Q: The target is ribosomal protein S18-alanine N-acetyltransferase from Varibaculum, possibly just one domain of it: MSSCVSLSLEDVPALLALEKACFGGEAFTDTQLRQLLSARYGLAMGIWEDSLLVGAALLEVLVPESELHSLAVLPGKRRRGLGAALLKSALSAARKRGATEMFLEVRRSNQAAIALYERAGFAALSVRRGYYSHPREDALVMRKRLASPSPGPIGVEITSP

The starting design is an 82-residue minibinder: MSRLEELKEIFRRFFEENKDLPDDEFYERLRELFIELFKRGYTLSEFHLMFEDIAEIVNGRDPREVYETFERARREYKEAQQ

This is the structural model for those sequences.
Amino acid sequence: MSSCVSLSLEDVPALLALEKACFGGEAFTDTQLRQLLSARYGLAMGIWEDSLLVGAALLEVLVPESELHSLAVLPGKRRRGLGAALLKSALSAARKRGATEMFLEVRRSNQAAIALYERAGFAALSVRRGYYSHPREDALVMRKRLASPSPGPIGVEITSP
Amino acid sequence: MSRLEELKEIFRRFFEENKDLPDDEFYERLRELFIELFKRGYTLSEFHLMFEDIAEIVNGRDPREVYETFERARREYKEAQQ
Repeated sequence: MSSCVSLSLEDVPALLALEKACFGGEAFTDTQLRQLLSARYGLAMGIWEDSLLVGAALLEVLVPESELHSLAVLPGKRRRGLGAALLKSALSAARKRGATEMFLEVRRSNQAAIALYERAGFAALSVRRGYYSHPREDALVMRKRLASPSPGPIGVEITSP
Repeated sequence: MSRLEELKEIFRRFFEENKDLPDDEFYERLRELFIELFKRGYTLSEFHLMFEDIAEIVNGRDPREVYETFERARREYKEAQQ
């Protein structure tokens, strides 16, 4: 399984290239990527093959909530489980930062993405009519509750490590 | 009245009371309202559910502009909590 790593400001050129390859005119701009990665709440995870960034997830963690803003895999690298790996890594990172929920928006017509999110435990919450443009389309808002560590038994103290 | 119904009523009143404002002024006041509601503890889930009925609430304004104002206000509010 490919390893996901955190991305930083020095990775913005690679992120921009990936975003453009995946989303074209709807891709995040250089400015938006730098703003996300400069913010304390911004986080990006990526998968590299050699020096090529082949997939990435962009998210914000604003405890107790988190939002997945982008999940991108190069077209020639799809159907290898990279999207699932990135999503798993994003969920883990959000939970570690203290988020108890993750939200996302997806075009209602994007059945492949919706299926991926459902397999990861996201469920439909609501619809935002006319959210997307070119073409105009509704967004499905999906939510996953993130597991927290269970409280220990009654009288729990710090048990031996 | 449920918290969701309270939220919807707050927005219905806001859109009606401010219906004659120019867009710039309207969306500035809307941004301020969102920040106040975040301070009152309304959750992201409650806002998402309210937005499902947005066409009944916005009184002719563009729902896309409302969503964008919400997202900017939320980031602004959360950054201030740092």

How does it sit?

A: All structures and binding effects here are computed, not measured. The binder's third and fourth helices lie against the target's strands and neighboring loops. On helix 3, Leu44 and His48 pack on target Phe103. On helix 4, Tyr67 rests on target Arg128 and Tyr131, while Arg74, Arg75 and Lys78 meet an acidic patch of target Glu60, Glu65 and Glu67.

Q: Binder Ser45 hydrogen-bonds to target Arg143, Glu71 pairs with target Arg128, and Lys78 touches target Leu62, Val63 and Glu65. Should S45I+E71Y+K78F go into affinity maturation?

A: It's optional; predicted binding is about the same, so the parent stays. Ile45 packs on target Phe103 and Arg143, Tyr71 hydrogen-bonds to target Glu105 and Arg128, and Phe78 packs on target Tyr41, Leu62 and Val63. The new contacts may offset the lost salt bridges.

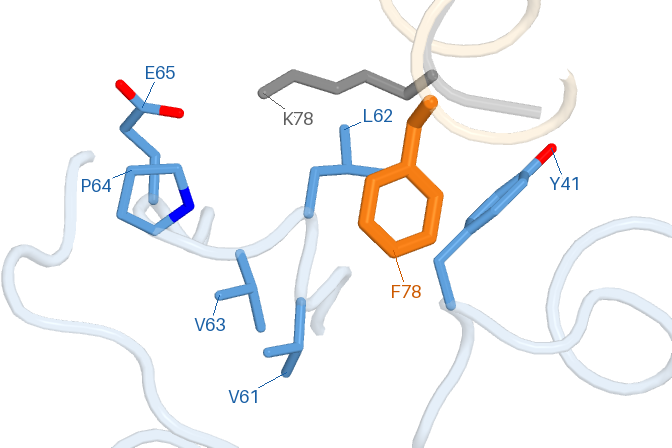
K78F near target Tyr41, Leu62 and Val63, with the old side chain gray, the new one orange and the target's residues blue. Dashes in these pictures mark polar contacts in a single prediction; a bond that most other predictions lack is treated as absent in the text.

Q: Besides Ser45, helix 3 has Leu49 on target Leu125, and His48 touching target Phe103, Leu125, Ser126, Arg128 and Val141. Could S45A+H48N+L49E boost affinity?

A: Yes, the predicted gain is large, and this mutant becomes the parent. Ala45 packs on target Phe103, Asn48 keeps the hydrogen bonds to target Ser126 and Arg128, and Glu49 still touches target Leu125. Smaller side chains may let the helix settle better, though no single replacement can take the credit.

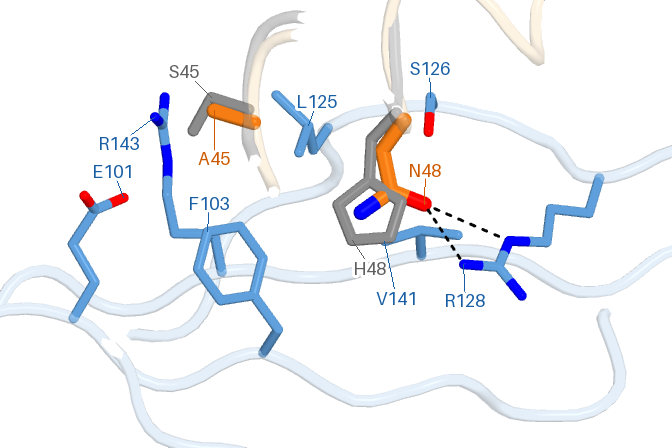
H48N and S45A near target Phe103, Ser126, Arg128 and Arg143.

Q: The binder's terminal Gln82 touches target Ala39 and Tyr41 and hydrogen-bonds to the backbone of target Arg40. Would I regret ordering Q82Y?

A: Not really; predicted binding is about level, and the parent stays. Tyr82 packs on target Arg40 and Tyr41, apparently an even trade for the hydrogen bond.

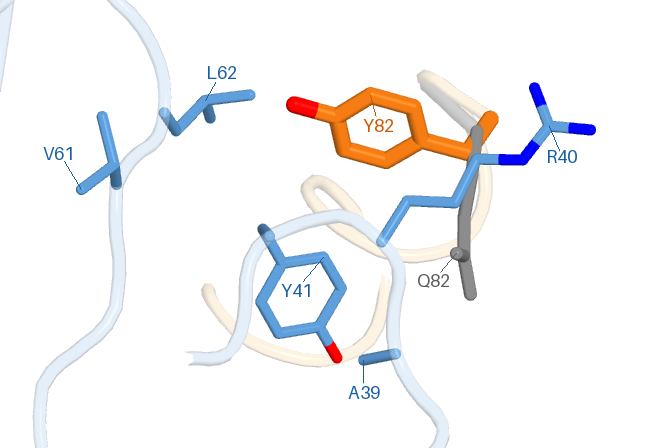
Q82Y beside target Ala39, Arg40 and Tyr41.

Q: Binder Asn48 hydrogen-bonds to target Ser126 and Arg128 and packs on target Val141. Claim: N48Q binds better than the parent. Agree or disagree?

A: Disagree; it is predicted to be far worse, with no reliable binding arrangement. Glutamine's extra carbon may put the amide out of position. The bulkier histidine does fit in the starting design, so size alone is an unlikely explanation.

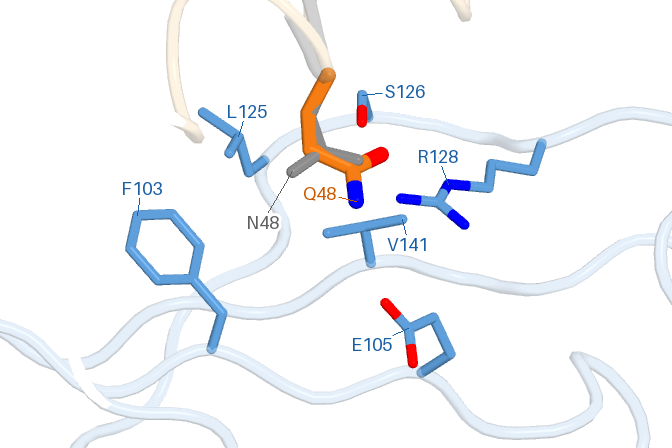
N48Q, laid onto the parent's pose, near target Ser126, Arg128 and Val141.

Q: Binder Phe70, on helix 4, only grazes target Arg128. Should F70Q be carried forward?

A: No; it is predicted to weaken binding. Gln70 grazes the same arginine, so direct contact explains little. Binder Phe51 and Tyr77 lose their packing on the target, which suggests the ring helps hold the helices in place.

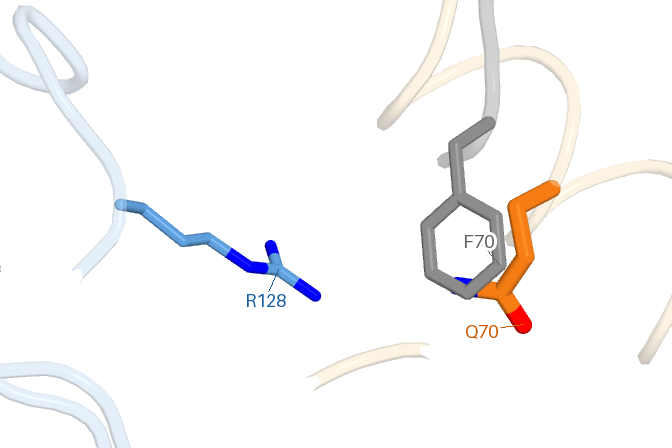
F70Q beside target Arg128.

Q: Binder Tyr67 packs on target Arg128 and Tyr131 and hydrogen-bonds to the backbone of target Arg129, while Glu79 brushes target Tyr41. Could Y67K+E79K strengthen binding?

A: No, predicted binding falls sharply, and the mutant cannot be placed with confidence. Swapping a ring for a positive charge beside target arginines is a plausible cause, but E79K may contribute.

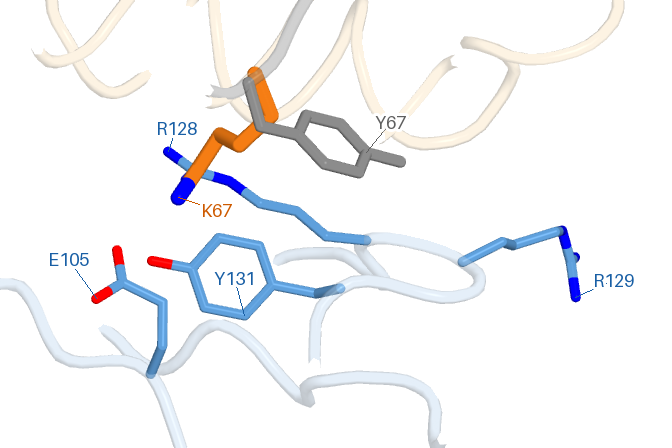
Y67K, overlaid on the parent's pose, near target Arg128, Arg129 and Tyr131.

Q: Binder Thr43 skims target Glu65, Arg64 packs on target Gly130 near Arg136, and Arg74 pairs with target Glu65 and Glu67. Would I regret T43S+R64E+R74E?

A: Probably; predicted binding is far worse, and no dependable complex emerges. Glu74 would face two target acids and could repel them, although the three effects cannot be separated.

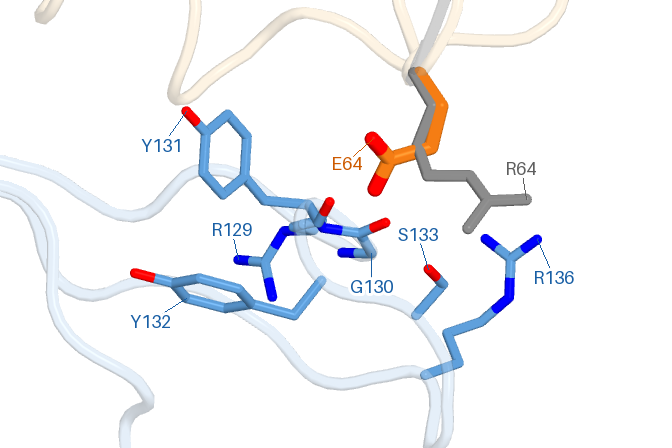
R64E, placed on the parent's pose, near target Gly130, Tyr131 and Arg136.

Q: Binder Leu44 contacts target Glu65, Glu67 and Phe103, Glu52 contacts target Ser126 and Val127, and Tyr77 packs on target Leu62. Claim: L44A+E52M+Y77D improves on the parent. Agree?

A: Disagree; it is predicted to bind far worse, with no trustworthy placement. It removes two large packing groups and the acid that hydrogen-bonds to the target's backbone, and any of those losses could matter.

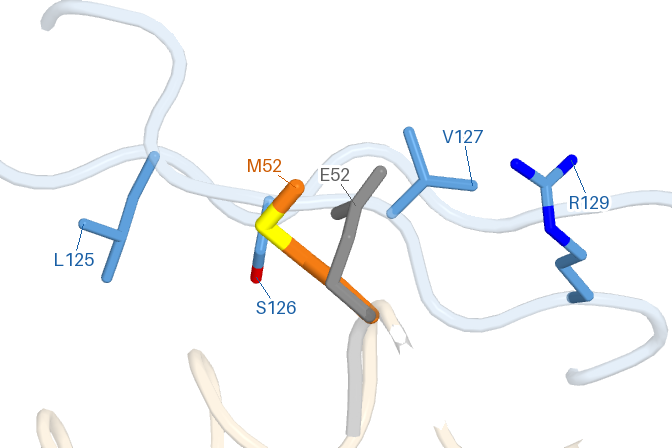
E52M, laid onto the parent's pose, beside target Ser126 and Val127.

Q: Binder Val58 has no steady target contact. Lys78 packs on target Tyr41 and Leu62 and pairs with target Glu60 and Glu67. Should V58I+K78Y be kept?

A: Yes; predicted binding improves, making this the parent. Tyr78 packs on target Tyr41, Leu62 and Val63, while Ile58 stays off the interface. A ring plausibly suits that greasy patch, but the replacement is not isolated, and the earlier mutant containing Phe78 only breaks even.

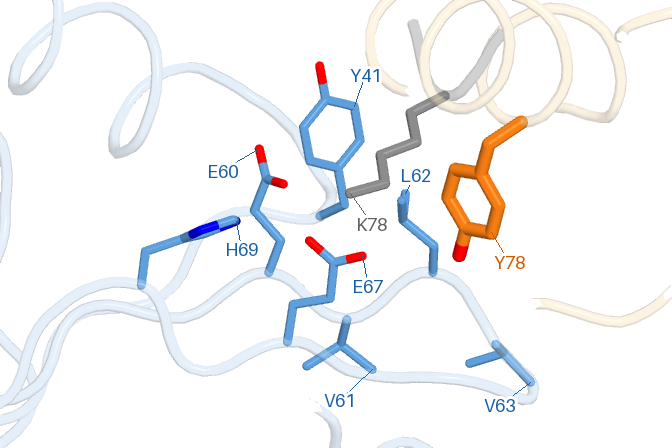
K78Y against target Tyr41, Leu62 and Val63.

Q: On helix 3, binder Glu52 packs on target Ser126 and Val127, and Ala55 now touches target Arg129. Could E52Q+A55M raise affinity?

A: No, it is expected to be far worse, and its position on the target is uncertain. Methionine may crowd target Arg129, or losing the acid may hurt near this basic stretch.

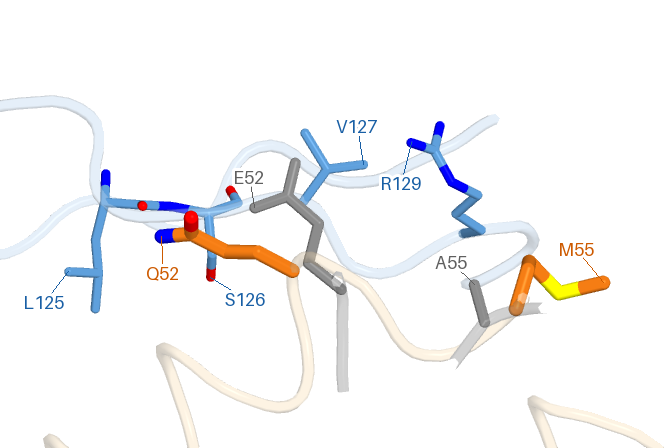
E52Q and A55M, overlaid on the parent's pose, near target Ser126, Val127 and Arg129.

Q: Binder Asn59, further along helix 3, makes no lasting contact with the target. Would I regret N59E?

A: No, predicted binding improves, and this becomes the parent. Glu59 forms salt bridges with target Arg129 and Arg136. Its added reach and negative charge likely let it engage both loop arginines.

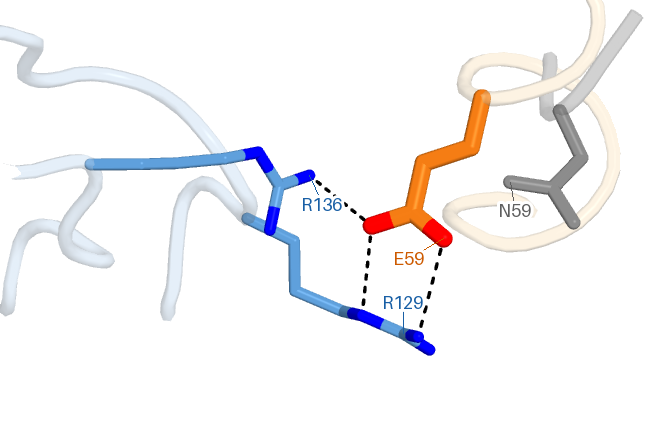
N59E near target Arg129 and Arg136.

Q: Binder Glu71 pairs with target Arg128 but sits close to target Glu67 and Glu105. Claim: E71K is the better binder. Agree?

A: Disagree; it is predicted to be far worse. Lys71 gains a salt bridge with target Glu105 and a hydrogen bond to target Tyr131, but brings positive charge next to target Arg128. Neutral tyrosine is tolerated here in an earlier combination, so repulsion may matter more than the lost pair.

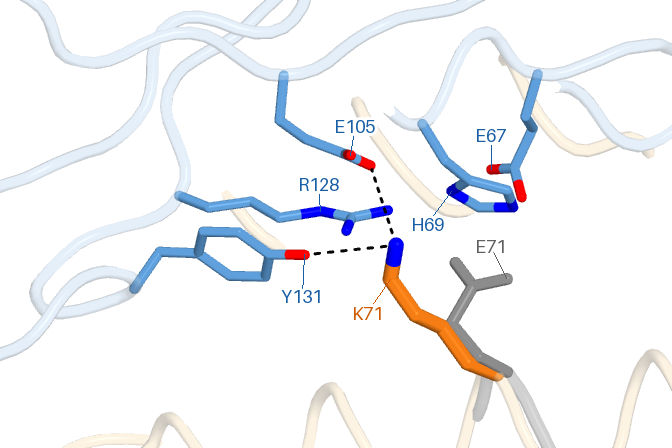
E71K among target Glu105, Arg128 and Tyr131.

Q: Binder Tyr67 still lies on target Arg128 and Tyr131, bonded to the backbone of target Arg129. Should Y67Q go forward?

A: No; the predicted loss is large. Gln67 hydrogen-bonds to target Arg128 and touches target Tyr131, but loses the backbone bond. The ring's broad face and its hydroxyl's reach seem hard to replace, consistent with the mutant containing Lys67.

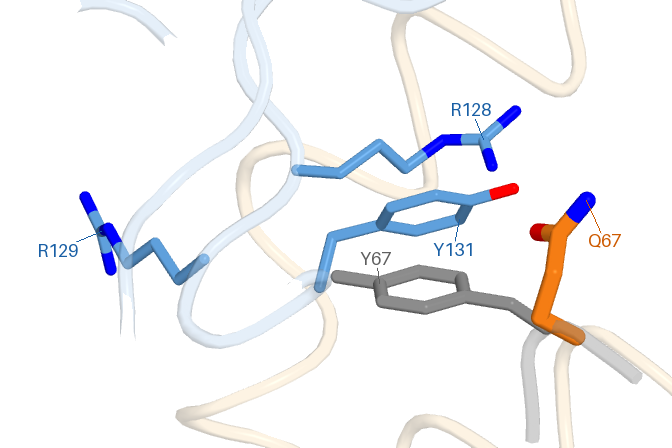
Y67Q beside target Arg128, Arg129 and Tyr131.

Q: Binder Lys8 and Glu32, on helices 1 and 2, have no steady target contacts, and Pro63 grazes target Arg129 and Gly130. Could K8I+E32I+P63V boost binding?

A: No, predicted binding stays about level, so the parent remains. Neither isoleucine engages the target, and Val63 of the binder only brushes the same loop, probably too lightly to matter.

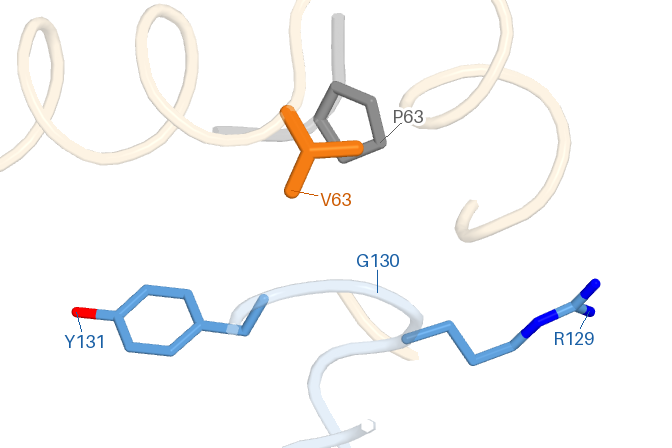
P63V near target Arg129, Gly130 and Tyr131.

Q: Binder Phe51, on helix 3, makes only glancing contact with target Arg128. Would I regret F51M?

A: Probably; predicted binding gets worse. Met51 has no steady target contact, and binder Tyr67 loses its bond to the backbone of target Arg129. The phenyl ring may brace its neighbors in a way flexible methionine cannot.

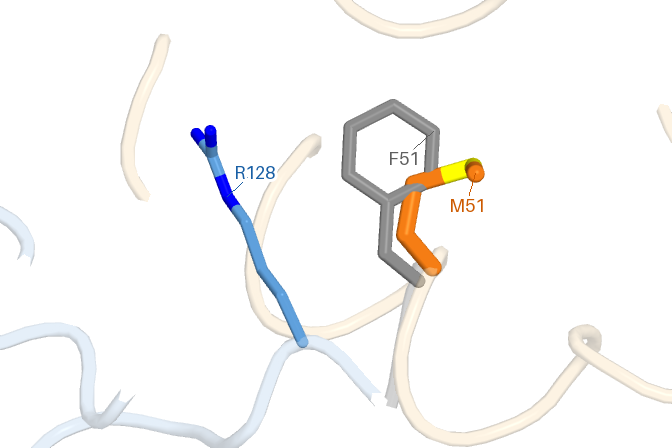
F51M beside target Arg128.

Q: Binder Glu79, late in helix 4, packs on target Tyr41. Claim: E79D beats the parent. Agree?

A: Disagree; the two are predicted to be about equal, and the parent stays. Asp79 swaps that packing for a salt bridge with target Arg40, seemingly of similar worth.

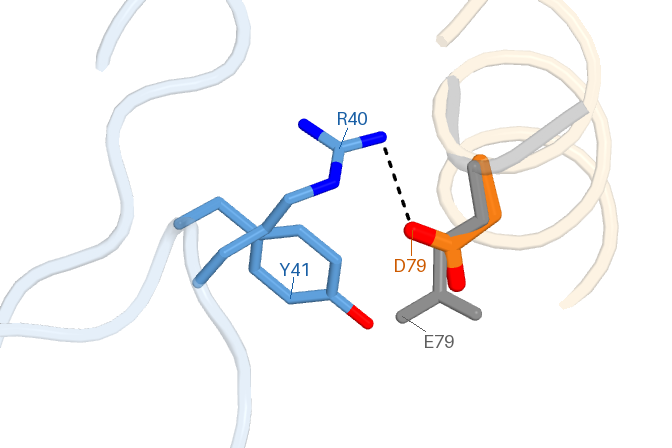
E79D near target Arg40 and Tyr41.

Q: Binder Phe51 skims target Arg128, Arg74 touches target Leu62 and pairs with target Glu65 and Glu67, and Gln82 hydrogen-bonds to target Arg40. Should F51D+R74K+Q82P be included?

A: No; it is predicted to bind far worse. Asp51 pairs with target Arg128, Lys74 pairs with target Glu60 and Glu67, and Pro82 hardly reaches target Arg40. Binder Leu44 loses its packing on target Phe103, and Tyr67 its backbone bond. Losing the Phe51 ring may contribute, as with F51M, but the blame cannot be divided.

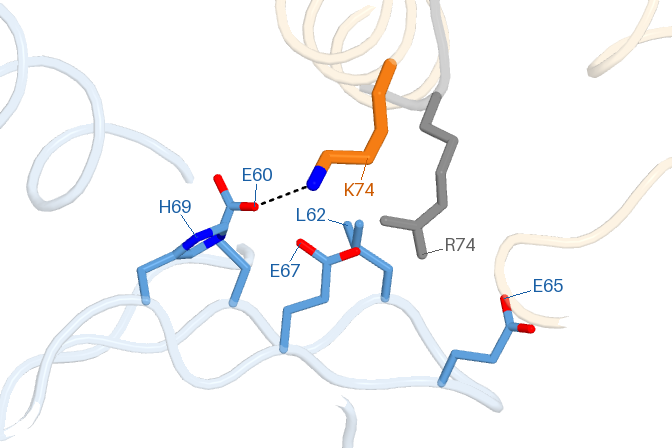
R74K near target Glu60, Leu62, Glu65 and Glu67.

Q: Which design is best overall?

A: The one carrying S45A+H48N+L49E+V58I+N59E+K78Y, which is predicted to bind far better than the start, with a confidently modelled interface: MSRLEELKEIFRRFFEENKDLPDDEFYERLRELFIELFKRGYTLAEFNEMFEDIAEIIEGRDPREVYETFERARREYYEAQQ

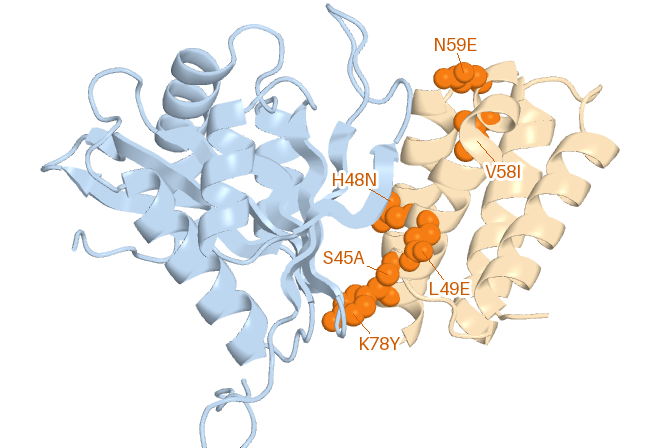
The whole final complex, with the target pale blue, the binder pale orange and side chains that differ from the start as orange spheres.

Q: What does this target want from a binder?

A: On helix 3, the predictions favor Leu44 and a small Ala45 against target Phe103, Asn48 bonded to target Arg128, and Glu49 on target Leu125, though these are mostly judged in combinations. They also favor acids along the target's basic stretch: Glu52 by target Ser126 and Val127, and, more clearly, Glu59 between target Arg129 and Arg136.

On helix 4, they favor Tyr67 across target Arg128 and Tyr131, Glu71 paired with target Arg128, Arg74 and Arg75 facing the acidic patch, and Tyr78 on target Tyr41 and Leu62. Binder Phe51 and Phe70 seem worth keeping despite their slight contact, while positions 79 and 82 tolerate the single replacements tried.

The predictions argue against glutamine at binder position 48, positive charge beside target Arg128, and giving up the rings at 51, 67 or 70. New salt bridges do not guarantee a predicted gain, especially when they come with nearby repulsion or lost packing.